# Maturing an Antibody Against a TonB C-Terminal Domain

The antibody covers a patch of its target where a strand edge, the loop after it and the start of a helix meet. The patch is mixed: several lysines give it positive charge, acidic residues on the helix add negative charge, and greasy side chains lie between them. The target is a TonB C-terminal domain-containing protein from Cyclobacteriaceae. All structures and outcomes here were computed, with each mutation's effect inferred from how a structure prediction model judged the interface; nothing was measured.

Target sequence: MEKIKLTVITLLTLTLSFSVNAQWEEKMLTMLESGAVNESMFLEMVPPGFIGGQEALETYIADNLKYPSLAIRQGMEGTVLVMFKITSDGTIVEATIKKSCKPILDEAALDLIKGMPQWNPATQGRTTVETYYQLPIRFSLQ

Starting antibody, heavy chain (HC) and light chain (LC): VH: QVQLQQSGAELMKPGASVKISCKATGYDITYFPMEWVKQRPGHGLEWIGEIEPGEGDTHYNEKFKGKATFTADKSSNTAYMQLSSLTSEDSAVYYCARLYSVKDSYNTYWGQGTSVTVSS VL: DIKMTQSPSSMYASLGERVTITCKASQDIADYVNWFQQKPGKSPKTLIYRSDNLVDGVPSRFSGSGSGQDYSLTISSLEYEDMGIYYCLQNVTYPNTFGSGTKLEIK

A model of the two together, with the target as the first chain:
């Protein structure tokens, strides 16, 4: 048990990012430390995933993000952090702004998230469970 | 219930500095920018700037650069604005506000205001 | 900076009258305009966000409209409680900018 906690903490500190796996590990560690789950439940949890993995998620974002024309004209850049729920059937719902930039960029980021296909949901053992996740959406003028 | 509670009125001498607090209850301040607004009689509302408390990123109205400084303390869920080198033109009511909303997601709130009076 | 030209600066109106207040932006703001009401001695209160979205709990006699550079706030039938100062705000381009305000007084 001490070995498992140390391994998860080490992975979390080495992979701190907004990727689905990093967020999942941080959430699971928090639940274990707070007593919301026990060690047996922790070991049976499987993270949710975008179909095709992290590279497919990054490609989807790159291909589908719509940079607003007014934002381009005004030279607006920034990162919007969106929080959303992945339901037990993999549907994306409850997309909200976690960290705002400008409303015009935030709305473009929300539209991107709301347009996502179904994800593979998280599981605990054989049961699908819902989860909340966060994704940074970067607006850069290159 | 979301509430923004500001610190009390301040009577200040010219050249001094003052720090106004804005404590949020009912939500985590890292979720939205905190806006700061100045109101003098006869001048209406002036946007001073905003802070994004999660990362500490700030945006200032150029008019207030050097005058106003924003900070935030996530552990106390409190945003701050410091006004430096006070003059009589800084005498005003200052508001913190969460003025952010997007289509189908409304979340705006105003603090009660903090009166700053600069006497000679 | 985007200048928000608000008019009129003040007006008198009768109970039940239709009231319209306008804001003209110096450039296209793509409907990112908010409207506030401020009563004497009180903090401002948001009425309309994103040009035409009514805040929950605000009476339905209030409405917003406009596009591009031209926006308006309308009170369909003025009530005594509507007396106060009204402001528009654009929040699409830094610095965010307020209109100069419209003082609404009841005859």
């Amino acid at each position: 048990m001490e070995k498992i906690k140390l391994t998860v903490i080490t992975l979390l500190t080495l992979t701190l990012s907004f990727s689905v796996n990093a967020q999942w590990e941080e959430k699971m560690l928090t639940m274990l430390e707070s007593g919301a789950v026990n060690e047996s439940m922790f070991l049976e949890m499987v993270p949710p995933g975008f179909i095709g993995g992290q590279e497919a998620l990054e490609t989807y974002i790159a291909d589908n993000l719509k940079y607003p024309s007014l934002a381009i004209r005004q030279g607006m850049e920034g990162t919007v952090l969106v929080m959303f729920k992945i339901t037990s059937d993999g549907t994306i719902v409850e997309a909200t702004i976690k960290k705002s930039c400008k409303p015009i960029l935030d709305e473009a980021a929300l539209d991107l998230i709301k347009g996502m296909p179904q994800w593979n949901p998280a599981t605990q053992g054989r049961t699908t469970v819902e989860t909340y996740y966060q994704l940074p959406i970067r607006f850069s003028l290159q | 219930q979301v509430q923004l509670q500001q610190s009390g009125a301040e009577l200040m001498k010219p050249g001094a500095s003052v720090k106004i607090s804005c404590k949020a209850t009912g939500y985590d301040i890292t979720y939205f920018p905190m806006e700061w607004v100045k109101q003098r009689p006869g001048h209406g509302l002036e946007w001073i700037g905003e802070i994004e408390p999660g990362e500490g990123d700030t945006h200032y109205n150029e008019k207030f650069k050097g005058k106003a400084t924003f900070t935030a303390d996530k552990s106390s869920n409190t945003a701050y604005m410091q006004l430096s080198s006070l003059t009589s033109e800084d005498s005003a009511v200052y508001y913190c506000a969460r003025l952010y909303s997007v289509k189908d997601s409304y979340n705006t709130y105003w603090g009660q205001g903090t009166s700053v009076t600069v006497s000679s | 900076d985007i200048k928000m030209t608000q008019s009129p600066s003040s007006m008198y109106a009768s109970l039940g009258e239709r009231v319209t207040i306008t804001c003209k932006a110096s450039q296209d703001i793509a409907d990112y305009v908010n409207w506030f009401q401020q009563k004497p001695g009180k903090s401002p209160k948001t009425l309309i966000y994103r040009s035409d979205n009514l805040v929950d709990g605000v009476p339905s006699r209030f409405s917003g409209s406009g596009s591009g550079q031209d926006y308006s706030l309308t009170i369909s039938s003025l009530e005594y409680e509507d007396m106060g100062i009204y402001y528009c705000l654009q929040n699409v381009t830094y610095p965010n900018t307020f209109g100069s305000g419209t003082k609404l007084e009841i005859k």

Antibody residues are numbered sequentially along each chain, and carry HC or LC; residues without a chain label belong to the target.

In the starting model, HC Y31 sat on K98, and HC D57 formed a salt bridge with K99. HC Y100 lay against I97, S100, P103 and D106. From the light chain, Y32 covered P103, I104 and E107, R50 paired with E107, and Y94 rested on K102. This design was the first reference. Each step mutated the current reference, and a variant replaced it only if predicted to bind more tightly.

## 1. LC Y32K/Y94S

The first step changed two light-chain tyrosines, Y32 in CDR-L1 to lysine and Y94 in CDR-L3 to serine. Predicted affinity fell sharply, so the reference stayed. LC Y32 had packed on P103, I104 and E107 and hydrogen-bonded to E107, while LC Y94 had packed on K102. With both replaced, the model found no docking arrangement it trusted. A likely reason is the loss of two aromatic rings, though the pair cannot be split.

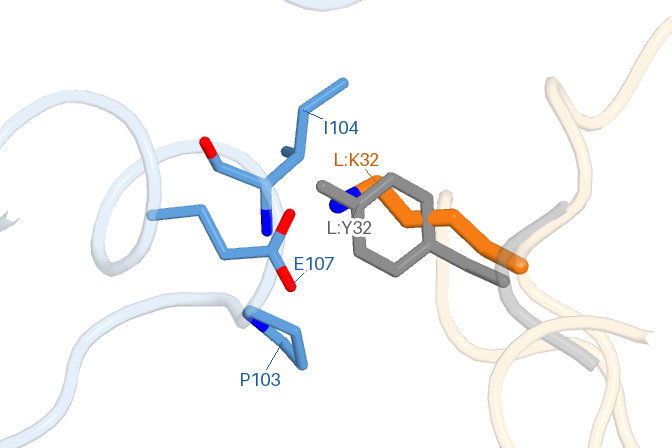
LC Y32K is laid onto the earlier design's pose near target residues P103, I104 and E107, with the old side chain gray, the new one orange and the target blue. Only one of the repeated predictions is pictured each time, with dashes for its possible hydrogen bonds; a bond that most other predictions lack is treated as absent in the text.

## 2. HC T30S/E55R

Here HC T30 in CDR-H1 became serine and HC E55 in CDR-H2 became arginine. Predicted affinity was essentially unchanged, and the reference was kept. HC T30 had only grazed K98 and K99, and HC E55 had only grazed K99; neither replacement made a lasting contact. HC Y100 also lost its packing on P103. Presumably little changed because the original side chains had contributed little.

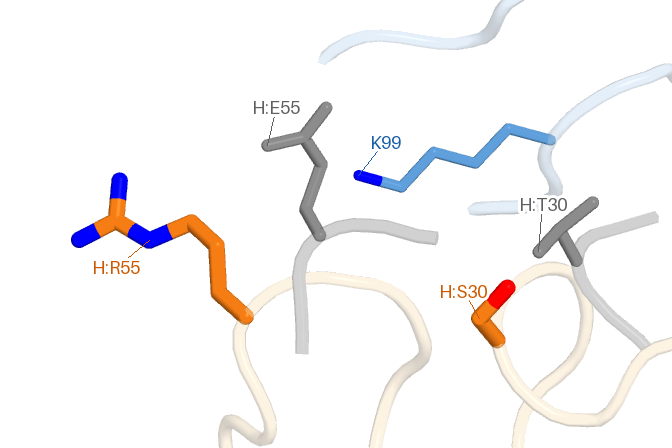
HC T30S and HC E55R are shown near target residue K99.

## 3. LC S51A/N91Y

This step paired LC S51A in CDR-L2 with LC N91Y in CDR-L3. The variant was predicted to bind more tightly and became the new reference, carrying both mutations. Position 51 touched nothing steadily before or after. At position 91, asparagine had used its backbone to hydrogen-bond K102, whereas tyrosine packed on P103. HC D104 gained a salt bridge with K114, and LC V92 lost its packing on I104. The added aromatic surface against proline may have helped, but S51A was not tested separately.

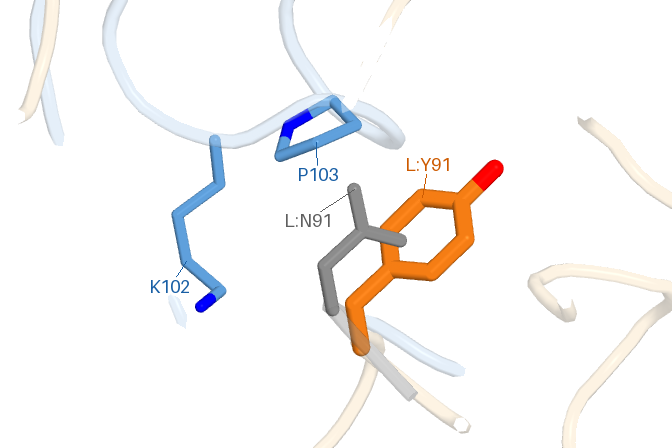
LC N91Y is shown near target residues K102 and P103.

## 4. HC Y106A/LC Y32A

Two tyrosines, HC Y106 in CDR-H3 and LC Y32, were cut back to alanine. By the model, this variant was far less likely to bind, and the reference stood. HC Y106 had packed on I97 and hydrogen-bonded to D106; LC Y32 had covered P103, I104 and E107 and hydrogen-bonded to E107. No reliable complex emerged without them. Alanine offers neither a ring nor a hydroxyl, which probably explains the collapse, whichever loss mattered more.

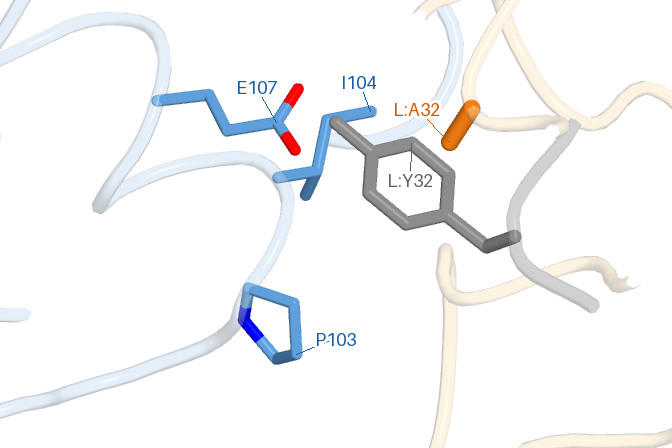
LC Y32A is shown near target residues P103, I104 and E107.

## 5. HC D104L/S105K

Both mutations fell in CDR-H3, turning HC D104 into leucine and its neighbor HC S105 into lysine. Predicted affinity dropped heavily, leaving the reference in place. HC D104 had formed a salt bridge with K114, and the side chain of HC S105 had hydrogen-bonded to the backbone of I97. Leucine packed on L110 instead, while lysine found no steady partner. One plausible cause is that a long, charged side chain suited the small serine's place poorly.

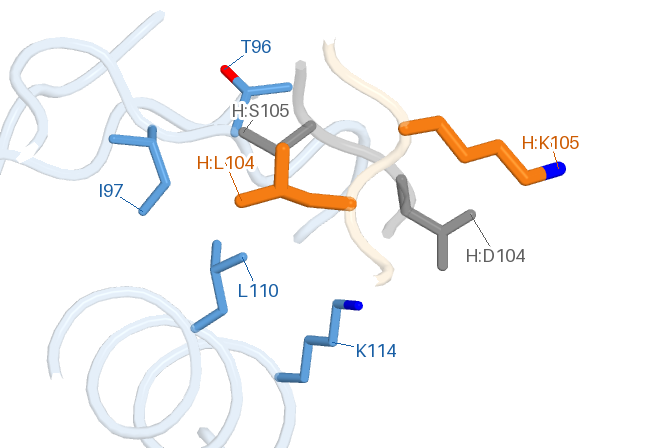
HC D104L and HC S105K are shown near target residues T96, I97, L110 and K114.

## 6. HC P33I/Y106A

HC P33 in CDR-H1 became isoleucine, and HC Y106 became alanine. The variant was predicted to bind more weakly, so the reference held. Position 33 brushed S100 and C101 with either residue. HC Y106 gave up its packing on I97 and its hydrogen bond to D106, and alanine put nothing in their place. New contacts, HC E55 with K99 and LC V92 with I104, did not make up the difference. The missing tyrosine side chain is the likelier cause, though P33I may have contributed.

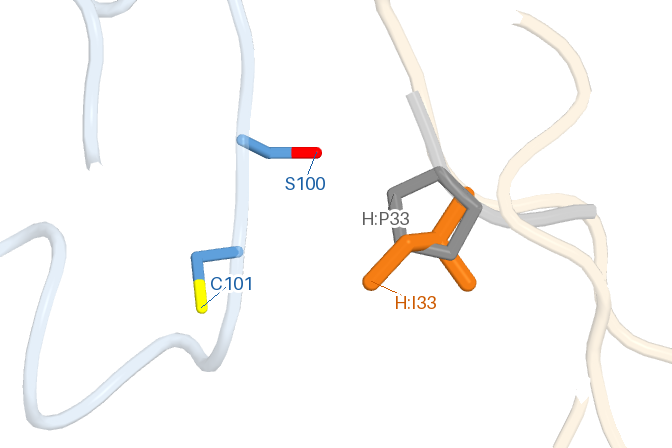
HC P33I is shown near target residues S100 and C101.

## 7. HC S105N/LC Y91R

HC S105 was changed to asparagine and LC Y91 to arginine. Predicted affinity decreased greatly, and the reference was retained. HC S105 had held the backbone of I97 through its side chain, and LC Y91 had packed on P103. The model could not place the altered antibody with confidence. Arginine would bring positive charge close to K102, a plausible source of trouble, but the asparagine cannot be cleared.

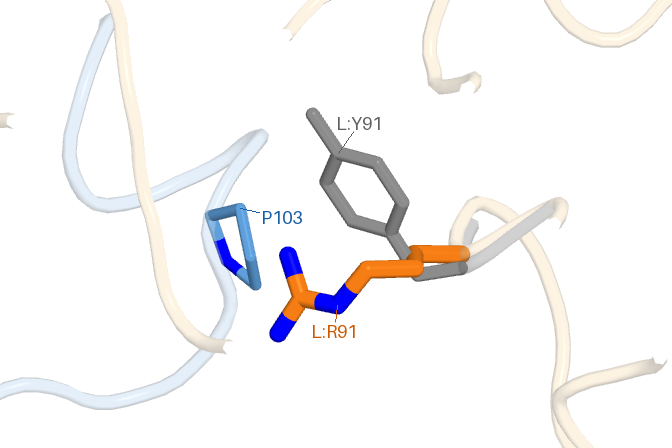
LC Y91R is laid onto the earlier design's pose near target residue P103.

## 8. HC P33G/S105R

This time HC P33 became glycine and HC S105 became arginine. The model rated the variant much less likely to bind, and the reference remained. HC P33 had made only light contact with S100 and C101, while HC S105 had hydrogen-bonded to the backbone of I97. No dependable docked structure was left to compare. Arginine is far larger than serine, so crowding is a reasonable guess, with the glycine's share unknown.

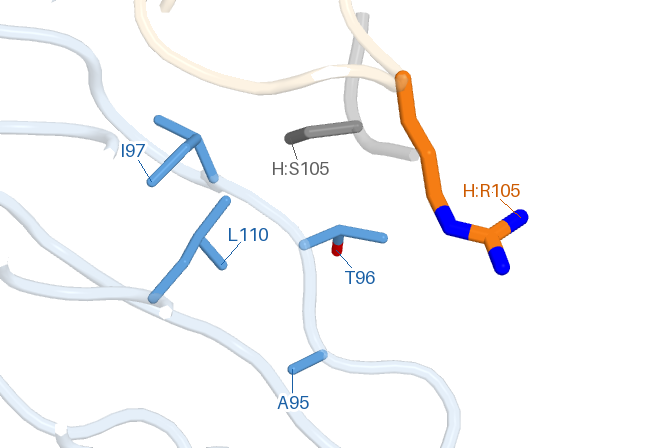
HC S105R is laid onto the earlier design's pose near target residues A95, T96, I97 and L110.

## 9. LC Y32V/Y91R

Two light-chain tyrosines were replaced, Y32 by valine and Y91 by arginine. Predicted affinity again fell a long way, so neither mutation was kept. LC Y32 had covered P103, I104 and E107 and hydrogen-bonded to E107; LC Y91 had rested on P103. The predicted complex lost its definition. Valine is greasy but small and cannot hydrogen-bond through its side chain, so it probably could not stand in for tyrosine.

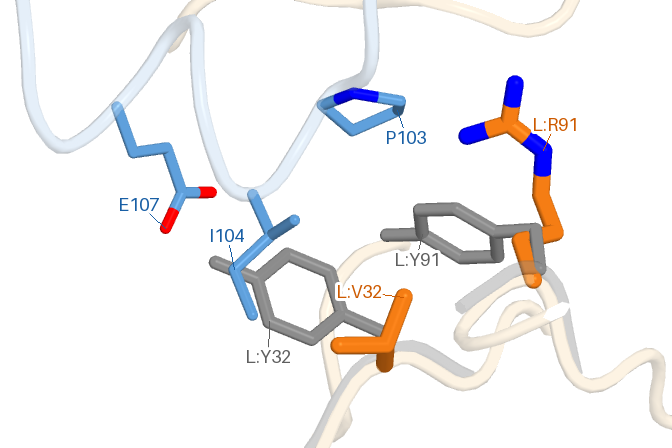
LC Y32V and LC Y91R are laid onto the earlier design's pose near target residues P103, I104 and E107.

## 10. HC D104P/LC Y94N

HC D104 became proline and LC Y94 became asparagine. The pair was predicted to bind more weakly than the reference, which stayed. Proline could not keep the salt bridge with K114, and position 94 only skimmed K102 before and after. Meanwhile HC E55 gained a salt bridge with K99, and HC S105 packed on T96 and I97. With one charged pair lost and another gained, the contacts do not clearly explain the decline.

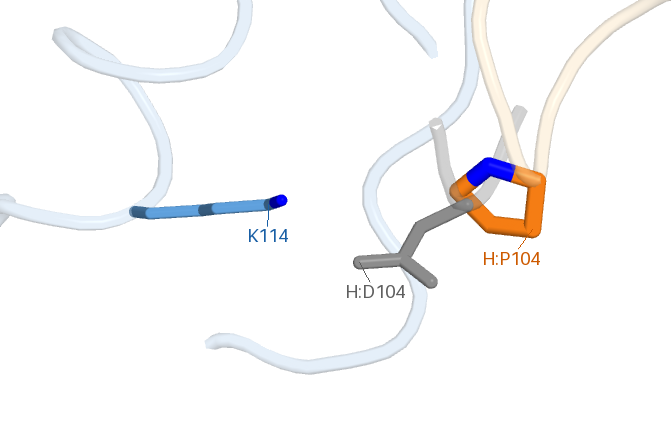
HC D104P is shown near target residue K114.

## 11. HC F32Y/LC Y94N

HC F32 in CDR-H1 was changed to tyrosine, alongside asparagine at LC position 94. Predicted affinity declined, and the reference was unchanged. HC F32 had packed on S100, but tyrosine held no steady contact. Asparagine 94 still met K102 only lightly, while LC V92 gained packing on I104. The extra hydroxyl makes the ring more polar and slightly larger, which may have unsettled this spot.

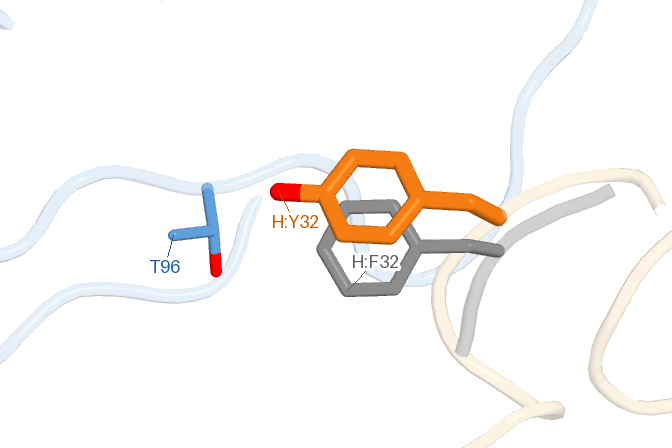
HC F32Y is shown near target residue T96, with the old binder laid onto the new pose.

## 12. HC Y106H/LC R50N

HC Y106 became histidine, and LC R50 in CDR-L2 became asparagine. The model expected far weaker binding, so the reference carried on. HC Y106 had packed on I97 and hydrogen-bonded to D106; LC R50 had formed a salt bridge with E107. The model no longer settled on a credible interface. Asparagine has no charge to pair with E107, one likely cost, though the histidine may share the blame.

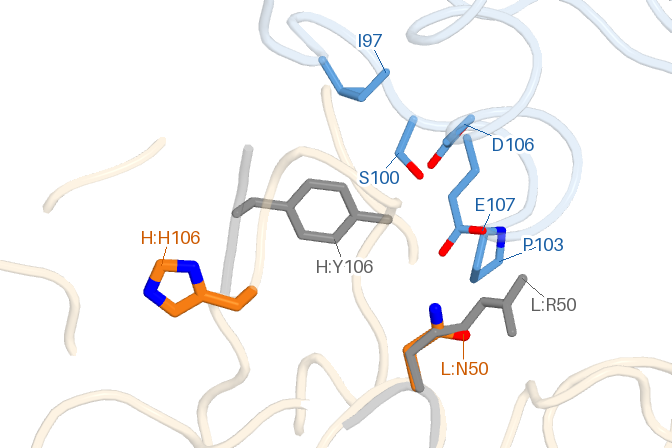
HC Y106H and LC R50N are laid onto the earlier design's pose near target residues I97, S100, P103, D106 and E107.

## 13. HC Y31H/LC V92T

HC Y31 in CDR-H1 became histidine, and LC V92 in CDR-L3 became threonine. Predicted affinity barely moved, and the reference was not replaced. HC Y31 had packed on K98 and K99; histidine kept K99, hydrogen-bonded to the backbone of K98 and preserved the backbone-to-backbone bond with S100. Threonine still packed on L70. LC Y94 gained a hydrogen bond to K102 as HC D104 lost its salt bridge with K114. The even result probably reflects how much contact survived.

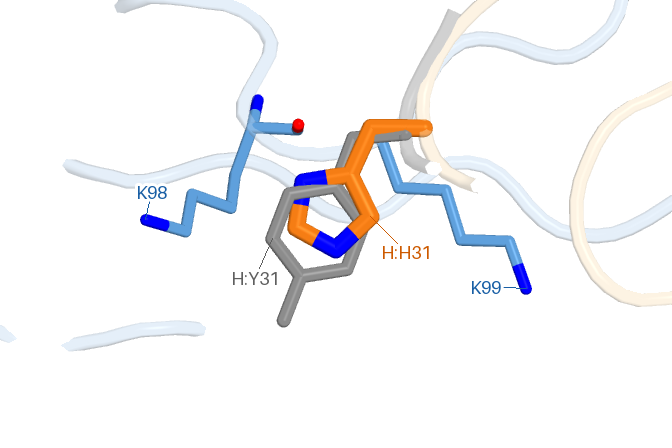
HC Y31H is shown near target residues K98 and K99.

## 14. HC Y31F/LC Y91W

One aromatic residue replaced another at both sites, phenylalanine at HC position 31 and tryptophan at LC position 91. Predicted affinity fell steeply, and the reference stayed put. HC Y31 had packed on K98 and K99 and shared a backbone-to-backbone hydrogen bond with S100; LC Y91 had packed on P103. No trustworthy pose came back. Tryptophan's greater bulk is a possible reason, but the old contacts do not show which mutation did the harm.

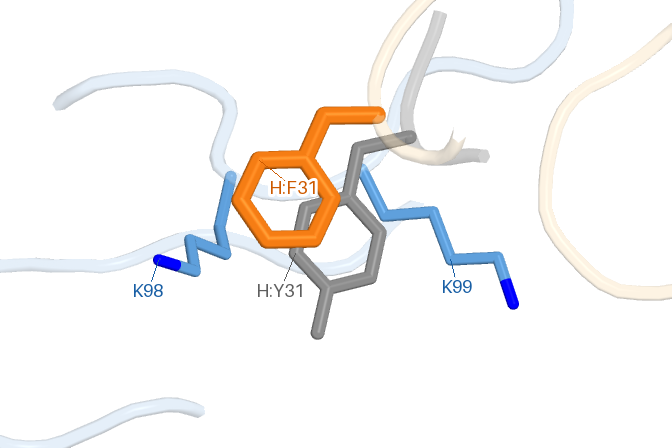
HC Y31F is laid onto the earlier design's pose near target residues K98 and K99.

## 15. HC F32L/LC V92K

HC F32 became leucine and LC V92 became lysine. This variant was much less likely to bind, by the model, and was set aside. HC F32 had packed on S100 and LC V92 on L70, and the predicted complex did not hold together after the swap. Lysine places a charge where a greasy side chain had met leucine, a probable penalty, while losing the ring at position 32 may have added to it.

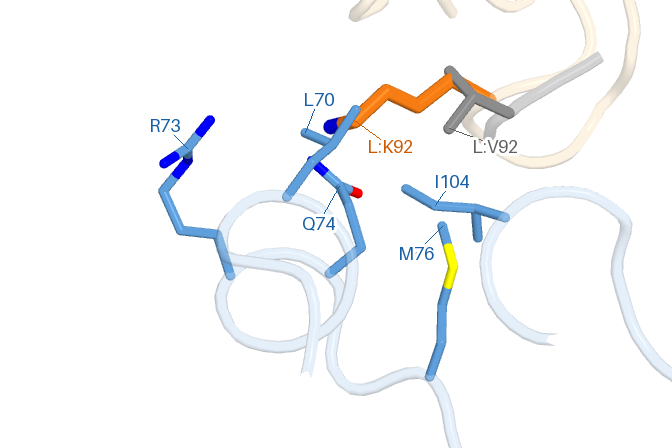
LC V92K is laid onto the earlier design's pose near target residues L70, R73, Q74, M76 and I104.

## 16. HC D104L/S105T

Leucine at HC position 104 was now combined with threonine at position 105. Predicted affinity was about level with the reference, which was kept. The salt bridge with K114 disappeared, and leucine made no steady contact. Threonine packed on T96 in place of serine's hydrogen bond to the backbone of I97. HC P33 packed on S100, HC E55 paired with K99, and HC Y100 hydrogen-bonded to K102. Step 5 had the same leucine, so its much poorer result points to lysine at 105 rather than to the loss of D104.

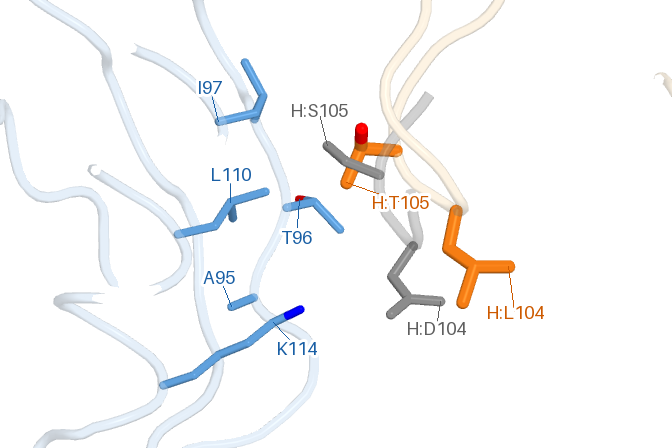
HC D104L and HC S105T are shown near target residues A95, T96, I97, L110 and K114.

## 17. LC A30L/Y94N

LC A30 in CDR-L1 became leucine, together with asparagine at LC position 94. Predicted affinity rose, and both mutations entered the reference. Leucine touched L70 and I104 lightly, where alanine had only grazed L70. Asparagine hydrogen-bonded to K102, which tyrosine had merely brushed. HC E55 gained a salt bridge with K99, HC Y100 a hydrogen bond to K102, and HC Y106 packing on S100, while HC D104 lost K114. Leucine's larger greasy surface may have helped, but Y94N had also appeared in two weaker pairs, so the gain belongs to the combination.

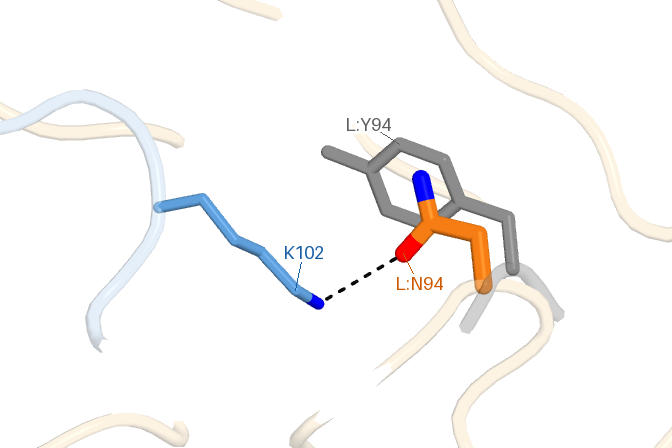
LC Y94N is shown near target residue K102.

## The final design

The last reference was the best design overall. It carried LC A30L, S51A, N91Y and Y94N, and was predicted to bind far more tightly than the starting antibody, through an interface the model placed with confidence.

Final antibody, heavy and light chains: VH: QVQLQQSGAELMKPGASVKISCKATGYDITYFPMEWVKQRPGHGLEWIGEIEPGEGDTHYNEKFKGKATFTADKSSNTAYMQLSSLTSEDSAVYYCARLYSVKDSYNTYWGQGTSVTVSS VL: DIKMTQSPSSMYASLGERVTITCKASQDILDYVNWFQQKPGKSPKTLIYRADNLVDGVPSRFSGSGSGQDYSLTISSLEYEDMGIYYCLQYVTNPNTFGSGTKLEIK

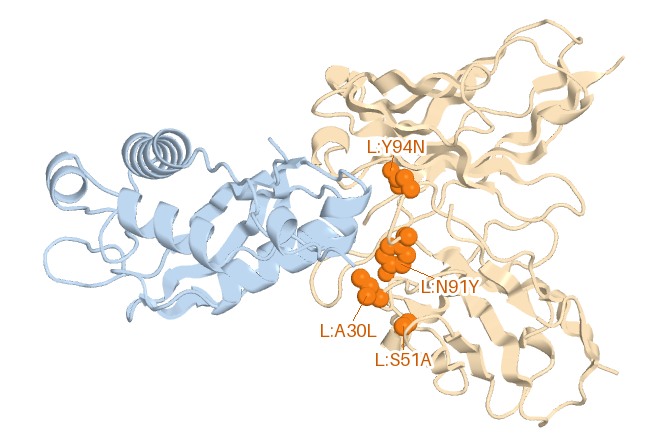
The whole final complex is shown with the target pale blue, the binder pale orange and the side chains that differ from the start as orange spheres.

## What this target wants from a binder

The predictions favored an aromatic residue with a hydroxyl at LC position 32, over P103, I104 and E107. Lysine, alanine and valine all did far worse there, though always alongside another mutation. HC Y106, which reached I97, S100 and D106 in the final model, also looked worth keeping: alanine and histidine appeared only in weaker variants. Tyrosine suited LC position 91 beside P103, while arginine and tryptophan came with steep losses.

Charge seemed to matter at the edges. LC R50 paired with E107, and its one neutral replacement came with a large drop. An acidic residue at HC position 55 could pair with K99, yet arginine there cost nothing clear. The salt bridge from HC D104 to K114 appeared dispensable, since the final design lacked it.

At HC position 105 the predictions favored a small polar residue, serine or threonine, over lysine, arginine or asparagine. LC position 92 accepted valine or threonine against L70, but lysine looked risky. HC position 31 tolerated histidine, and HC F32 was best left alone on the evidence of two paired tests. Asparagine at LC position 94 could reach K102, but its value seemed to depend on its partners. The safest course, by these predictions, is to keep the tyrosines at the center, match charge at the rim, and avoid long or charged side chains where small or greasy ones already fit.